# Changing a minibinder against an ABM domain-containing protein

The target is an ABM domain-containing protein from the Terrabacteria group, possibly a single domain of it: MNVMMVRAKVKPESASEAEAATRRMFSALNEARPVGVHYASCKLADGVTFVALVALEDPANNPLPSIPEWVAFQESLEAWRAAPPAFEQLTVVGSYGFF

The starting binder is a 92-residue minibinder: SEWELVAEAKAHVDEDDITIIFPVPADYEDVDVDEDVIVEVEDEDTGEEVDADVTVKLIKPKGKGRLPILNVKVTVEDDDLNLLIRVYVRKR

Predicted complex (target, then binder):
């Protein structure tokens, strides 16, 4: 299991729009039900920082780029982002209800 | 040509690799991955450059209004490193 934490900080004036777009993208993911990925997005208390966990069962097979709604979301987020995305590879020390 | 930081990553690697995938602004759809993309790989504990094997692929957009996507894979031969990775691009 390859697990990546992704941090995206958005401009304050874009925060509400970014959250709404995140919810729409997850609605599409829940309907498409891509296989081999576990994905969650959360907003920090500052209201502008989104932290996501993306886990791939096979790191060579990421299904997200093949999903138009995910790609569209990434493109929209590019316009709202206040800083480049930050990635951190994680070591799983335990999991319950996720992967 | 100005270099723009488009992503950063941290990883603990032990004879394996790290792959990150992310969109970049549309202006970069025609970059030469060998000349117009720089991937800096640093040992976070020492601050020194790591000699890493880096593979960069540019996935061109599949239609109007879509962004190019970079796929960056970093492989190190050494064990037990804490990597700090920064990806820069420039326009041609």
């Amino acid at each position: 299991m390859n697990v990546m934490m992704v941090r995206a900080k958005v401009k304050p004036e874009s925060a509400s729009e970014a959250e709404a777009a995140t919810r729409r993208m997850f609605s599409a993911l829940n309907e498409a039900r891509p296989v081999g990925v576990h994905y969650a997005s959360c907003k920090l208390a500052d209201g502008v920082t989104f932290v996501a966990l993306v886990a791939l069962e096979d790191p060579a097979n990421n299904p997200l780029p093949s999903i138009p709604e995910w790609v569209a979301f990434q493109e929209s987020l590019e316009a709202w982002r206040a800083a480049p995305p930050a990635f951190e590879q994680l070591t799983v020390v335990g999991s319950y209800g996720f992967f | 040509s100005e270099w723009e930081l488009v992503a950063e990553a941290k990883a603990h690697v032990d004879e394996d690799d790290i792959t990150i995938i992310f969109p970049v602004p549309a202006d970069y759809e025609d970059v030469d991955v060998d000349e117009d993309v720089i991937v800096e790989v640093e040992d976070e504990d020492t601050g020194e450059e790591v000699d890493a094997d880096v593979t960069v692929k540019l996935i061109k957009p599949k239609g109007k209004g879509r962004l190019p996507i970079l796929n960056v894979k970093v492989t190190v031969e050494d064990d037990d490193l804490n990597l700090l990775i920064r990806v820069y691009v420039r326009k041609r």

The site combines an exposed strand edge with a neighbouring helix. Binder Glu8 and Lys10, in the first strand, form backbone hydrogen bonds with target Pro85, Phe87 and Gln89, while binder Ala9, Ile20 and Phe22 gather around target Phe87. Along the helix, binder Pro23, Pro25, Arg66 and Leu67 meet target Val71, Gln74, Glu75 and Glu78.

All structures and changes in binding described here are computed predictions, not measurements. Each design alters binder residues in the parent sequence, meaning the best one so far, and is compared with it.

## Design 1: Ala9→Met

Ala9 lies in the first strand, its methyl group against target Phe87. Replacing it with methionine is predicted to be deleterious. Met9 keeps that contact and reaches target Met4 and Gln89, but binder Ile20 loses target Phe87, and contacts shift as far away as the helix. The longer side chain probably crowds an already fitted surface. The parent sequence stays.

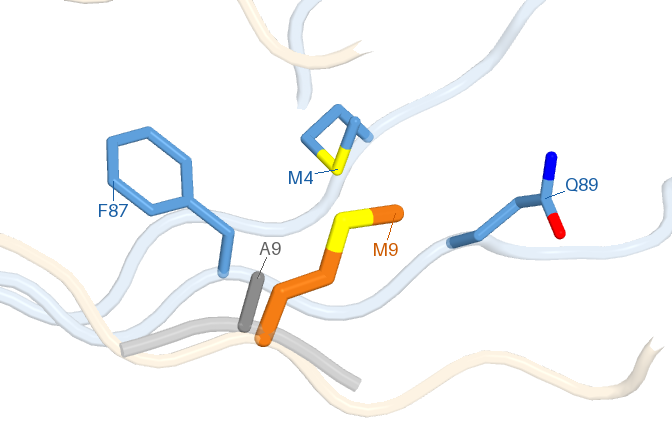
Ala9→Met beside target Met4, Phe87 and Gln89, with the old side chain gray, the new one orange and target residues blue. These views use one predicted model apiece and draw its polar contacts as dashes; the description keeps to bonds found in a majority of the models.

## Design 2: Ala9→Asn and Ile21→Glu

Ala9 touches target Phe87, and Ile21, in the second strand, touches target Pro65. Together the changes are predicted to be strongly deleterious, and no reliable complex emerges. Both put polar groups at nonpolar contacts, where shedding water is costly, but their effects cannot be separated. Neither is kept.

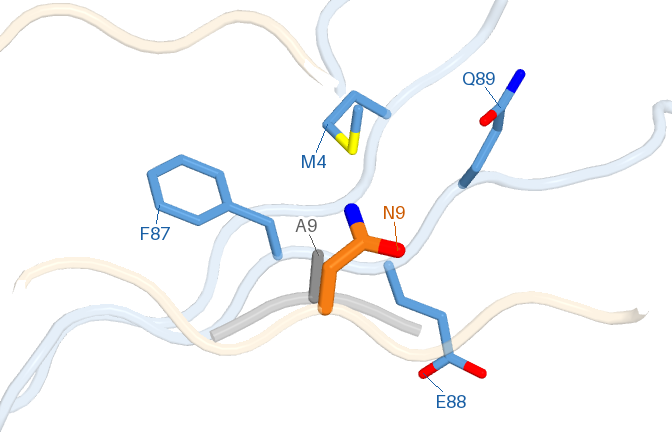
Ala9→Asn with target Met4, Phe87, Glu88 and Gln89.

## Design 3: Ile20→Gln

From the second strand, Ile20 rests against the ring of target Phe87. Glutamine here is predicted to be strongly deleterious, leaving the binder without a well-defined placement. An amide is probably a poor substitute for hydrocarbon against an aromatic ring, and isoleucine may also support the binder's own sheet. Ile20 remains.

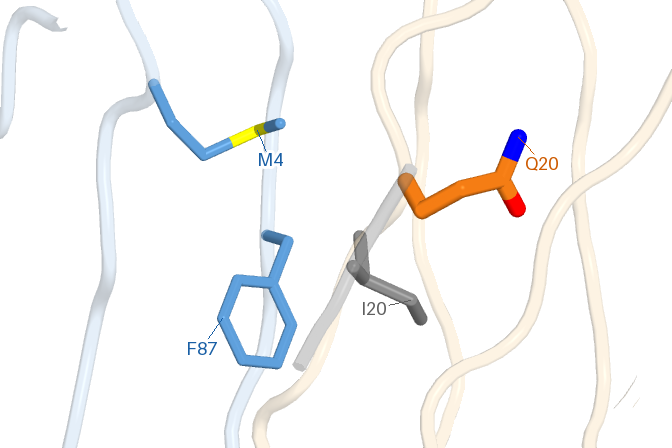
Ile20→Gln, laid onto the parent's bound position, near target Met4 and Phe87.

## Design 4: Ala7→Ile

Ala7, in the first strand, only grazes target Pro84, Pro85 and Phe87. The change is predicted to be strongly deleterious and is dropped. No dependable arrangement of the two proteins results. The apparent gap beside alanine may be too small for isoleucine, whose bulk could hold the paired strands apart.

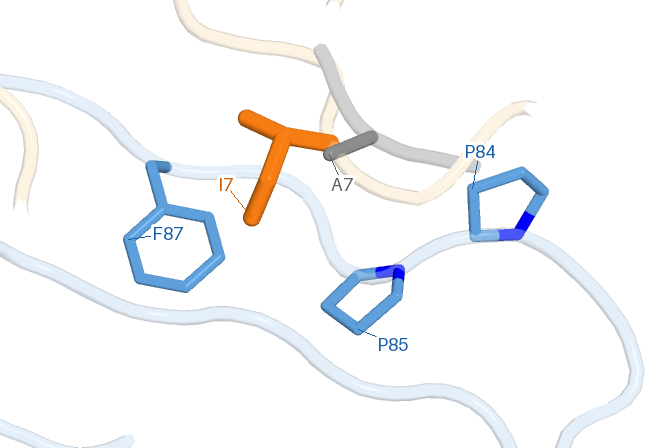
Ala7→Ile beside target Pro84, Pro85 and Phe87.

## Design 5: Pro23→Ala

Pro23 sits at the end of the second strand, against target Gln74. Alanine is predicted to be beneficial. It keeps that contact and adds a backbone hydrogen bond to target Arg81, although binder Ile21 loses target Pro65. Proline's ring restricts the main chain, so removing it may let the backbone settle into a better hydrogen-bonding geometry. This design becomes the parent sequence.

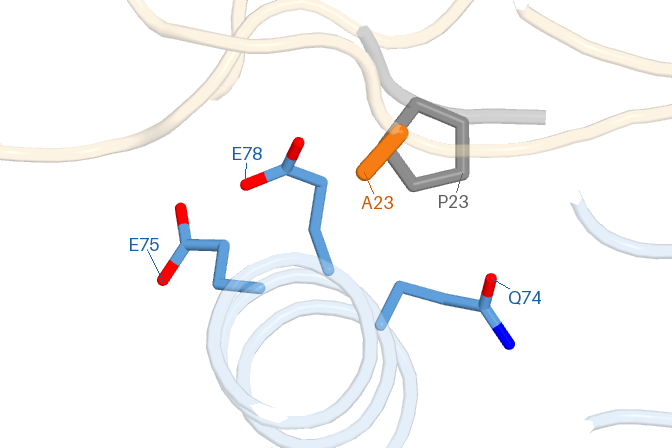
Pro23→Ala with target Gln74, Glu75 and Glu78.

## Design 6: Val6→Gln

Val6, in the first strand, lightly brushes target Arg81, Pro84 and Pro85. The change to glutamine is predicted to be beneficial and is carried forward. Gln6 makes the same faint contacts, so these do not explain the gain. A polar side chain may simply suit a partly exposed position.

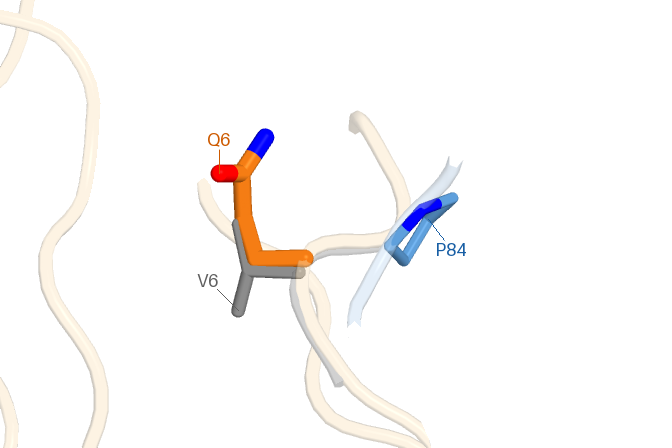
Val6→Gln near target Pro84.

## Design 7: Ala9→Met and Val24→Leu

Ala9 rests on target Phe87, while Val24, in the loop after the second strand, scarcely reaches target Glu78. This pair is predicted to be strongly deleterious. Met9 adds target Met4, Leu24 stays marginal, and binder His12 gains a backbone hydrogen bond to target Gln89. Design 1 makes methionine the likelier cause, though this design alone cannot show it. Both changes are discarded.

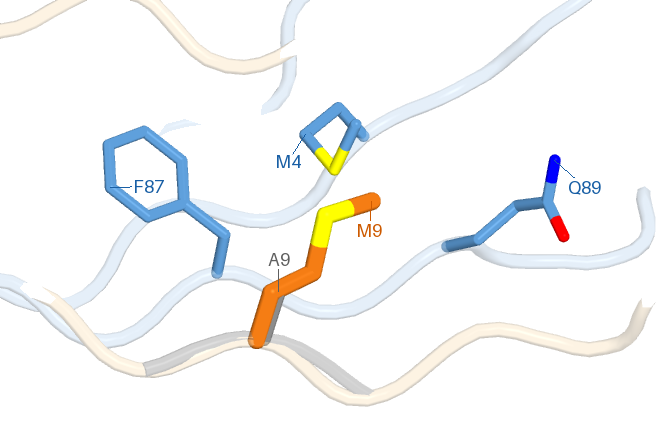
Ala9→Met with target Met4, Phe87 and Gln89.

## Design 8: Ala9→Met

Here Ala9, still against target Phe87, changes alone in the same parent sequence. The effect is predicted to be strongly deleterious. Met9 again touches target Met4 and Phe87, and binder His12 again bonds to target Gln89. Methionine therefore suffices for a large predicted loss without Leu24, presumably through crowding. Alanine stays.

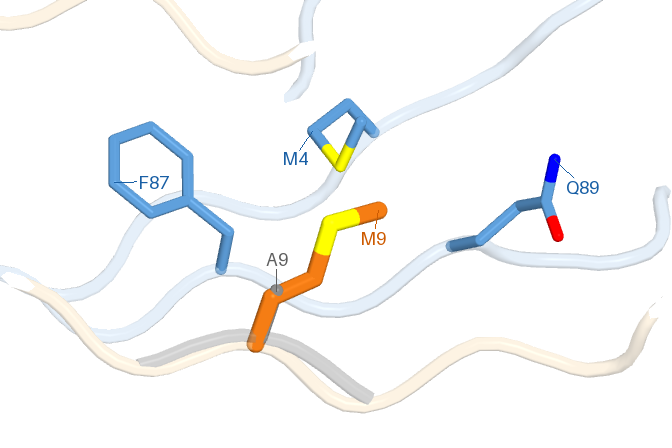
The single change Ala9→Met among target Met4, Phe87 and Gln89.

## Design 9: Glu8→Phe, Val24→Lys and Leu67→His

Glu8 pairs through its backbone with target Pro85 and Phe87, and Val24 skims target Glu78. Leu67, in a loop, lies against target Glu75 and Glu78 and makes a backbone hydrogen bond to the former. The combination is predicted to be strongly deleterious, with no trustworthy model of the complex. Disturbing the strand and helix contacts at once may be too much, but no single change can be blamed. None is retained.

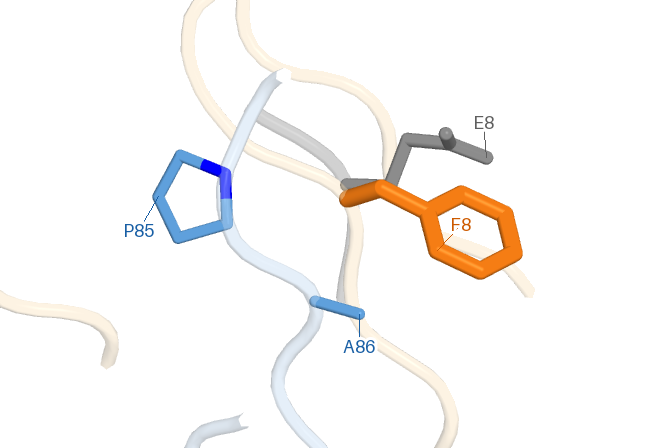
Glu8→Phe beside target Pro85 and Ala86.

## Design 10: Trp3→Lys, Val24→Leu and Leu83→Val

Trp3 in the first strand and Leu83 in the sixth have no lasting contact with the target, and Val24 just reaches target Glu78. These changes are predicted to be beneficial, and all three enter the parent sequence. The new residues engage the target no more than the old, and binder Ala23 loses target Gln74. The gain may arise within the binder's own fold, since valine generally favors strands and lysine suits exposed surfaces, but credit cannot be assigned.

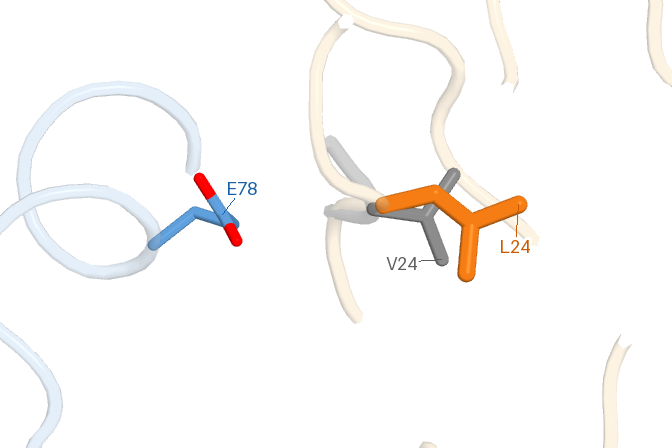
Val24→Leu near target Glu78.

## Design 11: Ala9→Met

In the updated parent sequence, Ala9 continues to touch target Phe87. Methionine is predicted to be strongly deleterious and is rejected. It spans target Met4, Phe87 and Gln89, and several contacts appear elsewhere, but binder Phe22 loses target Pro85 and Phe87. The extra bulk seems to displace neighbouring packing, so added contacts need not mean a better fit.

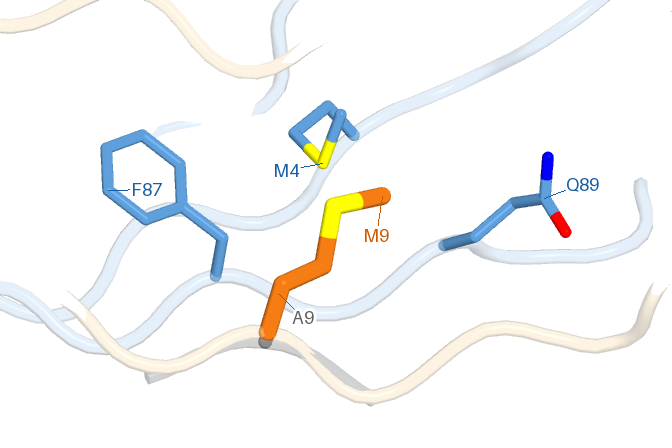
Ala9→Met in the updated parent, with target Met4, Phe87 and Gln89.

## Design 12: Thr19→Val, Ile21→Tyr and Ile59→Trp

In the second strand, Thr19 grazes target Met4 and Ile21 now rests on target Trp70. Ile59, in the fourth strand, brushes target Pro65. The set is predicted to be strongly deleterious. Val19 remains peripheral, Tyr21 touches target Trp70, Gln74 and Phe87, and Trp59 meets target Pro65 and Val71. Binder Asp17 gains a backbone hydrogen bond to target Asn2, but binder Phe22 again loses target Pro85 and Phe87. The large rings may wedge the binder out of position, though neither is tested alone. The parent sequence stands.

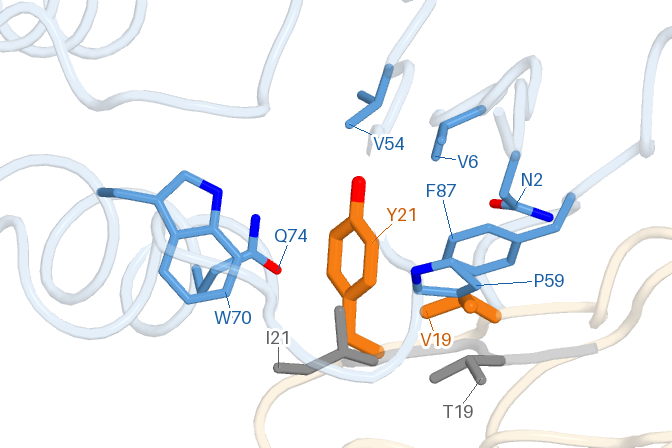
Ile21→Tyr and Thr19→Val with target Asn2, Val6, Val54, Pro59, Trp70, Gln74 and Phe87.

## Design 13: Glu15→Gly

Glu15 occupies the loop between the first two strands and makes no steady contact with the target. Glycine is predicted to be neutral and is not adopted. It too stays clear of the target, and the loop apparently tolerates the lost charge and added flexibility.

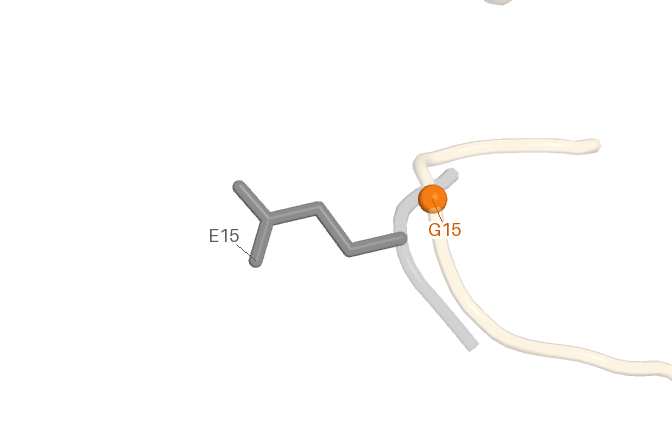
Glu15→Gly, with no target residue close enough to show.

## Design 14: Glu42→Lys

Glu42 lies in the third strand, away from the interface. Reversing its charge is predicted to be neutral, so the parent sequence is unchanged. Lys42 finds no partner on the target, which probably explains why the sign of the charge matters little.

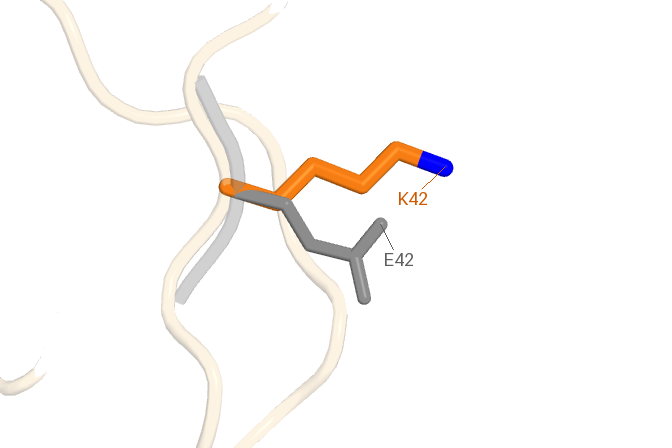
Glu42→Lys, with no target residue nearby.

## Design 15: Ala9→Met and Ile69→Leu

Ala9 touches target Phe87, and Ile69, in the fifth strand, makes glancing contact with target Val71 and Gln74. Combined, the changes are predicted to be strongly deleterious. Met9 adds target Met4 and Leu69 meets target Trp70, while binder Phe22 loses target Pro85 and binder Ala23 loses its bond to target Arg81. Methionine's earlier results could account for this, leaving leucine's effect unknown. The pair is set aside.

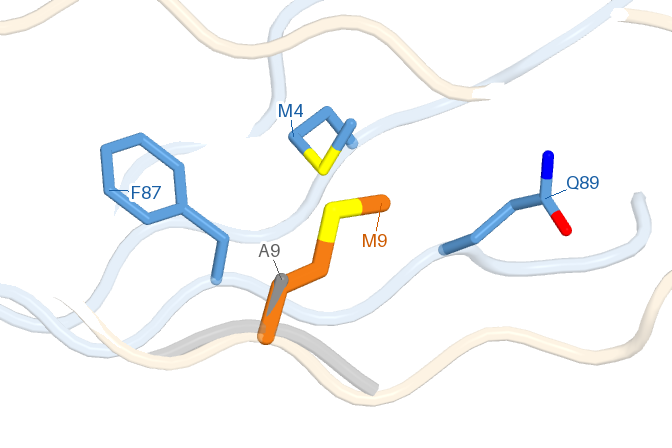
Ala9→Met facing target Met4, Phe87 and Gln89.

## Design 16: Gln6→Gly, Ala11→Val and Leu67→Val

Gln6 skims target Pro84 and Pro85, Ala11 touches target Gln89, and Leu67 contacts target Glu75 and Glu78. The result is predicted to be strongly deleterious. Gly6 and Val11 keep their predecessors' contacts, but Val67 loses target Glu78 and the backbone hydrogen bond to target Glu75. Binder Phe22 also leaves target Phe87, which binder Ala7 now touches. A shortened side chain at the helix and a flexible glycine in the strand could both contribute. None of the changes is kept.

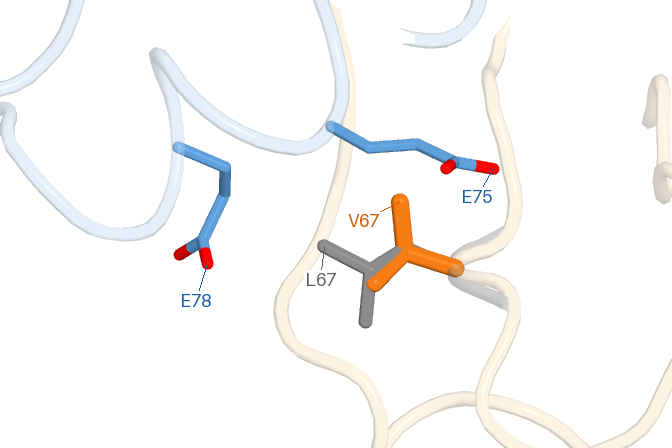
Leu67→Val beside target Glu75 and Glu78.

## Design 17: Ala7→Val

Ala7 now sits against target Pro85. Valine is predicted to be strongly deleterious. It touches target Phe87 instead, while binder Phe22 loses target Pro85 and Phe87 and binder Ala23 loses its bond to target Arg81. Even two extra methyl groups seem enough to push the neighbours away. Ala7 remains.

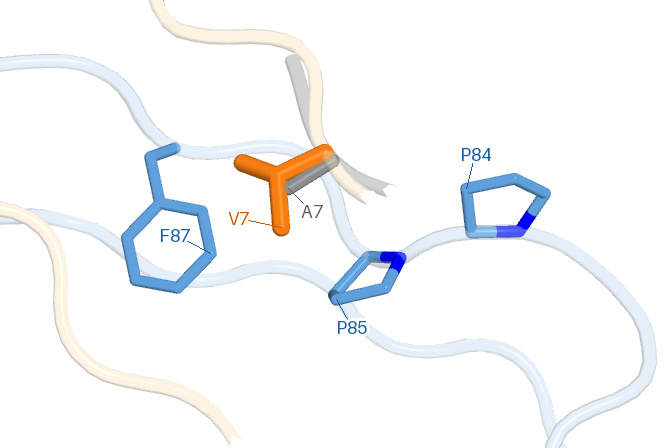
Ala7→Val with target Pro84, Pro85 and Phe87.

## Design 18: Ala7→Tyr

The same alanine, against target Pro85, becomes an aromatic residue. This change is predicted to be strongly deleterious and is discarded, with no credible bound arrangement found. Since isoleucine, valine and tyrosine differ in shape yet all fare badly, size is the likeliest common cause.

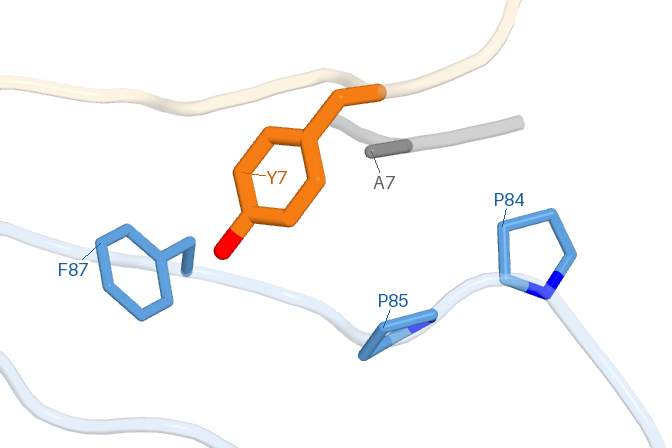
Ala7→Tyr beside target Pro84, Pro85 and Phe87.

## Design 19: Lys62→Glu and Ile69→Leu

Lys62 lies in a loop with no persistent target contact, and Ile69 only brushes target Val71 and Gln74. The pair is predicted to be beneficial, and both changes are kept. Glu62 remains free of the target, whereas Leu69 settles against target Val71 and Gln74. Leucine branches farther from the backbone than isoleucine and may reach the helix more easily, although a contribution from Glu62 cannot be excluded.

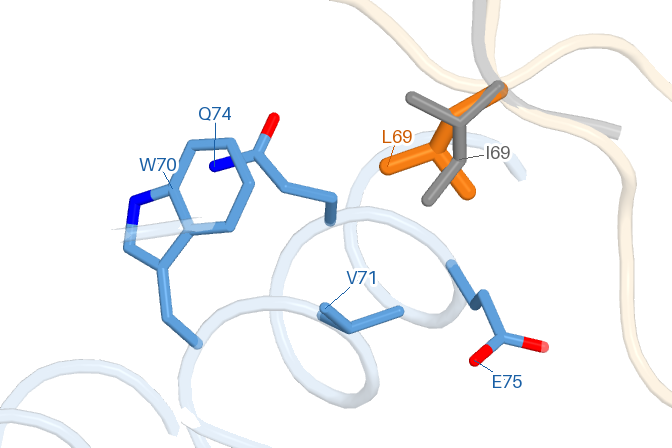
Ile69→Leu with target Trp70, Val71, Gln74 and Glu75.

## The resulting binder

Design 19 is the best overall, with a confidently modelled interface and a large predicted improvement on the start. It carries Trp3→Lys, Val6→Gln, Pro23→Ala, Val24→Leu, Lys62→Glu, Ile69→Leu and Leu83→Val.

Its sequence is: SEKELQAEAKAHVDEDDITIIFALPADYEDVDVDEDVIVEVEDEDTGEEVDADVTVKLIKPEGKGRLPLLNVKVTVEDDDLNVLIRVYVRKR

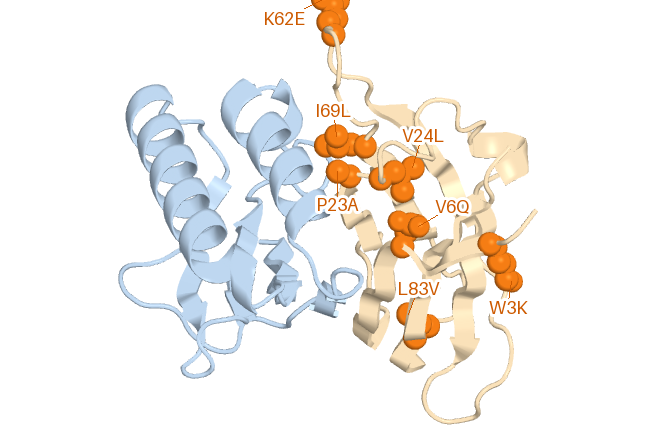
The whole final complex, with the target pale blue, the binder pale orange and side chains that differ from the start as orange spheres.

## What this target wants from a binder

The predictions favor a binder strand lying close along target Pro85 to Gln89, held by backbone hydrogen bonds from binder positions 8 and 10. Beside these, positions 7 and 9 do best as alanine. Nonpolar Ile20 and Phe22 of the binder complete the packing around target Phe87, and Phe22 loses contacts in several of the poorest designs.

At the target helix, the predictions favor alanine over proline at binder position 23, with a backbone hydrogen bond to target Arg81. The best model also places binder Ile21 on target Trp70, binder Leu67 on target Glu75 and Glu78, and binder Leu69 on target Val71 and Gln74, with a salt bridge from binder Arg66 to target Glu75. These choices are less certain, because none is varied alone. At the margin, binder position 6 prefers glutamine to valine, while positions 15 and 42 tolerate the changes tried.

The predictions argue against larger side chains at binder positions 7 and 9, a polar replacement for Ile20, and added bulk that gains contacts at the expense of the close fit around target Phe87.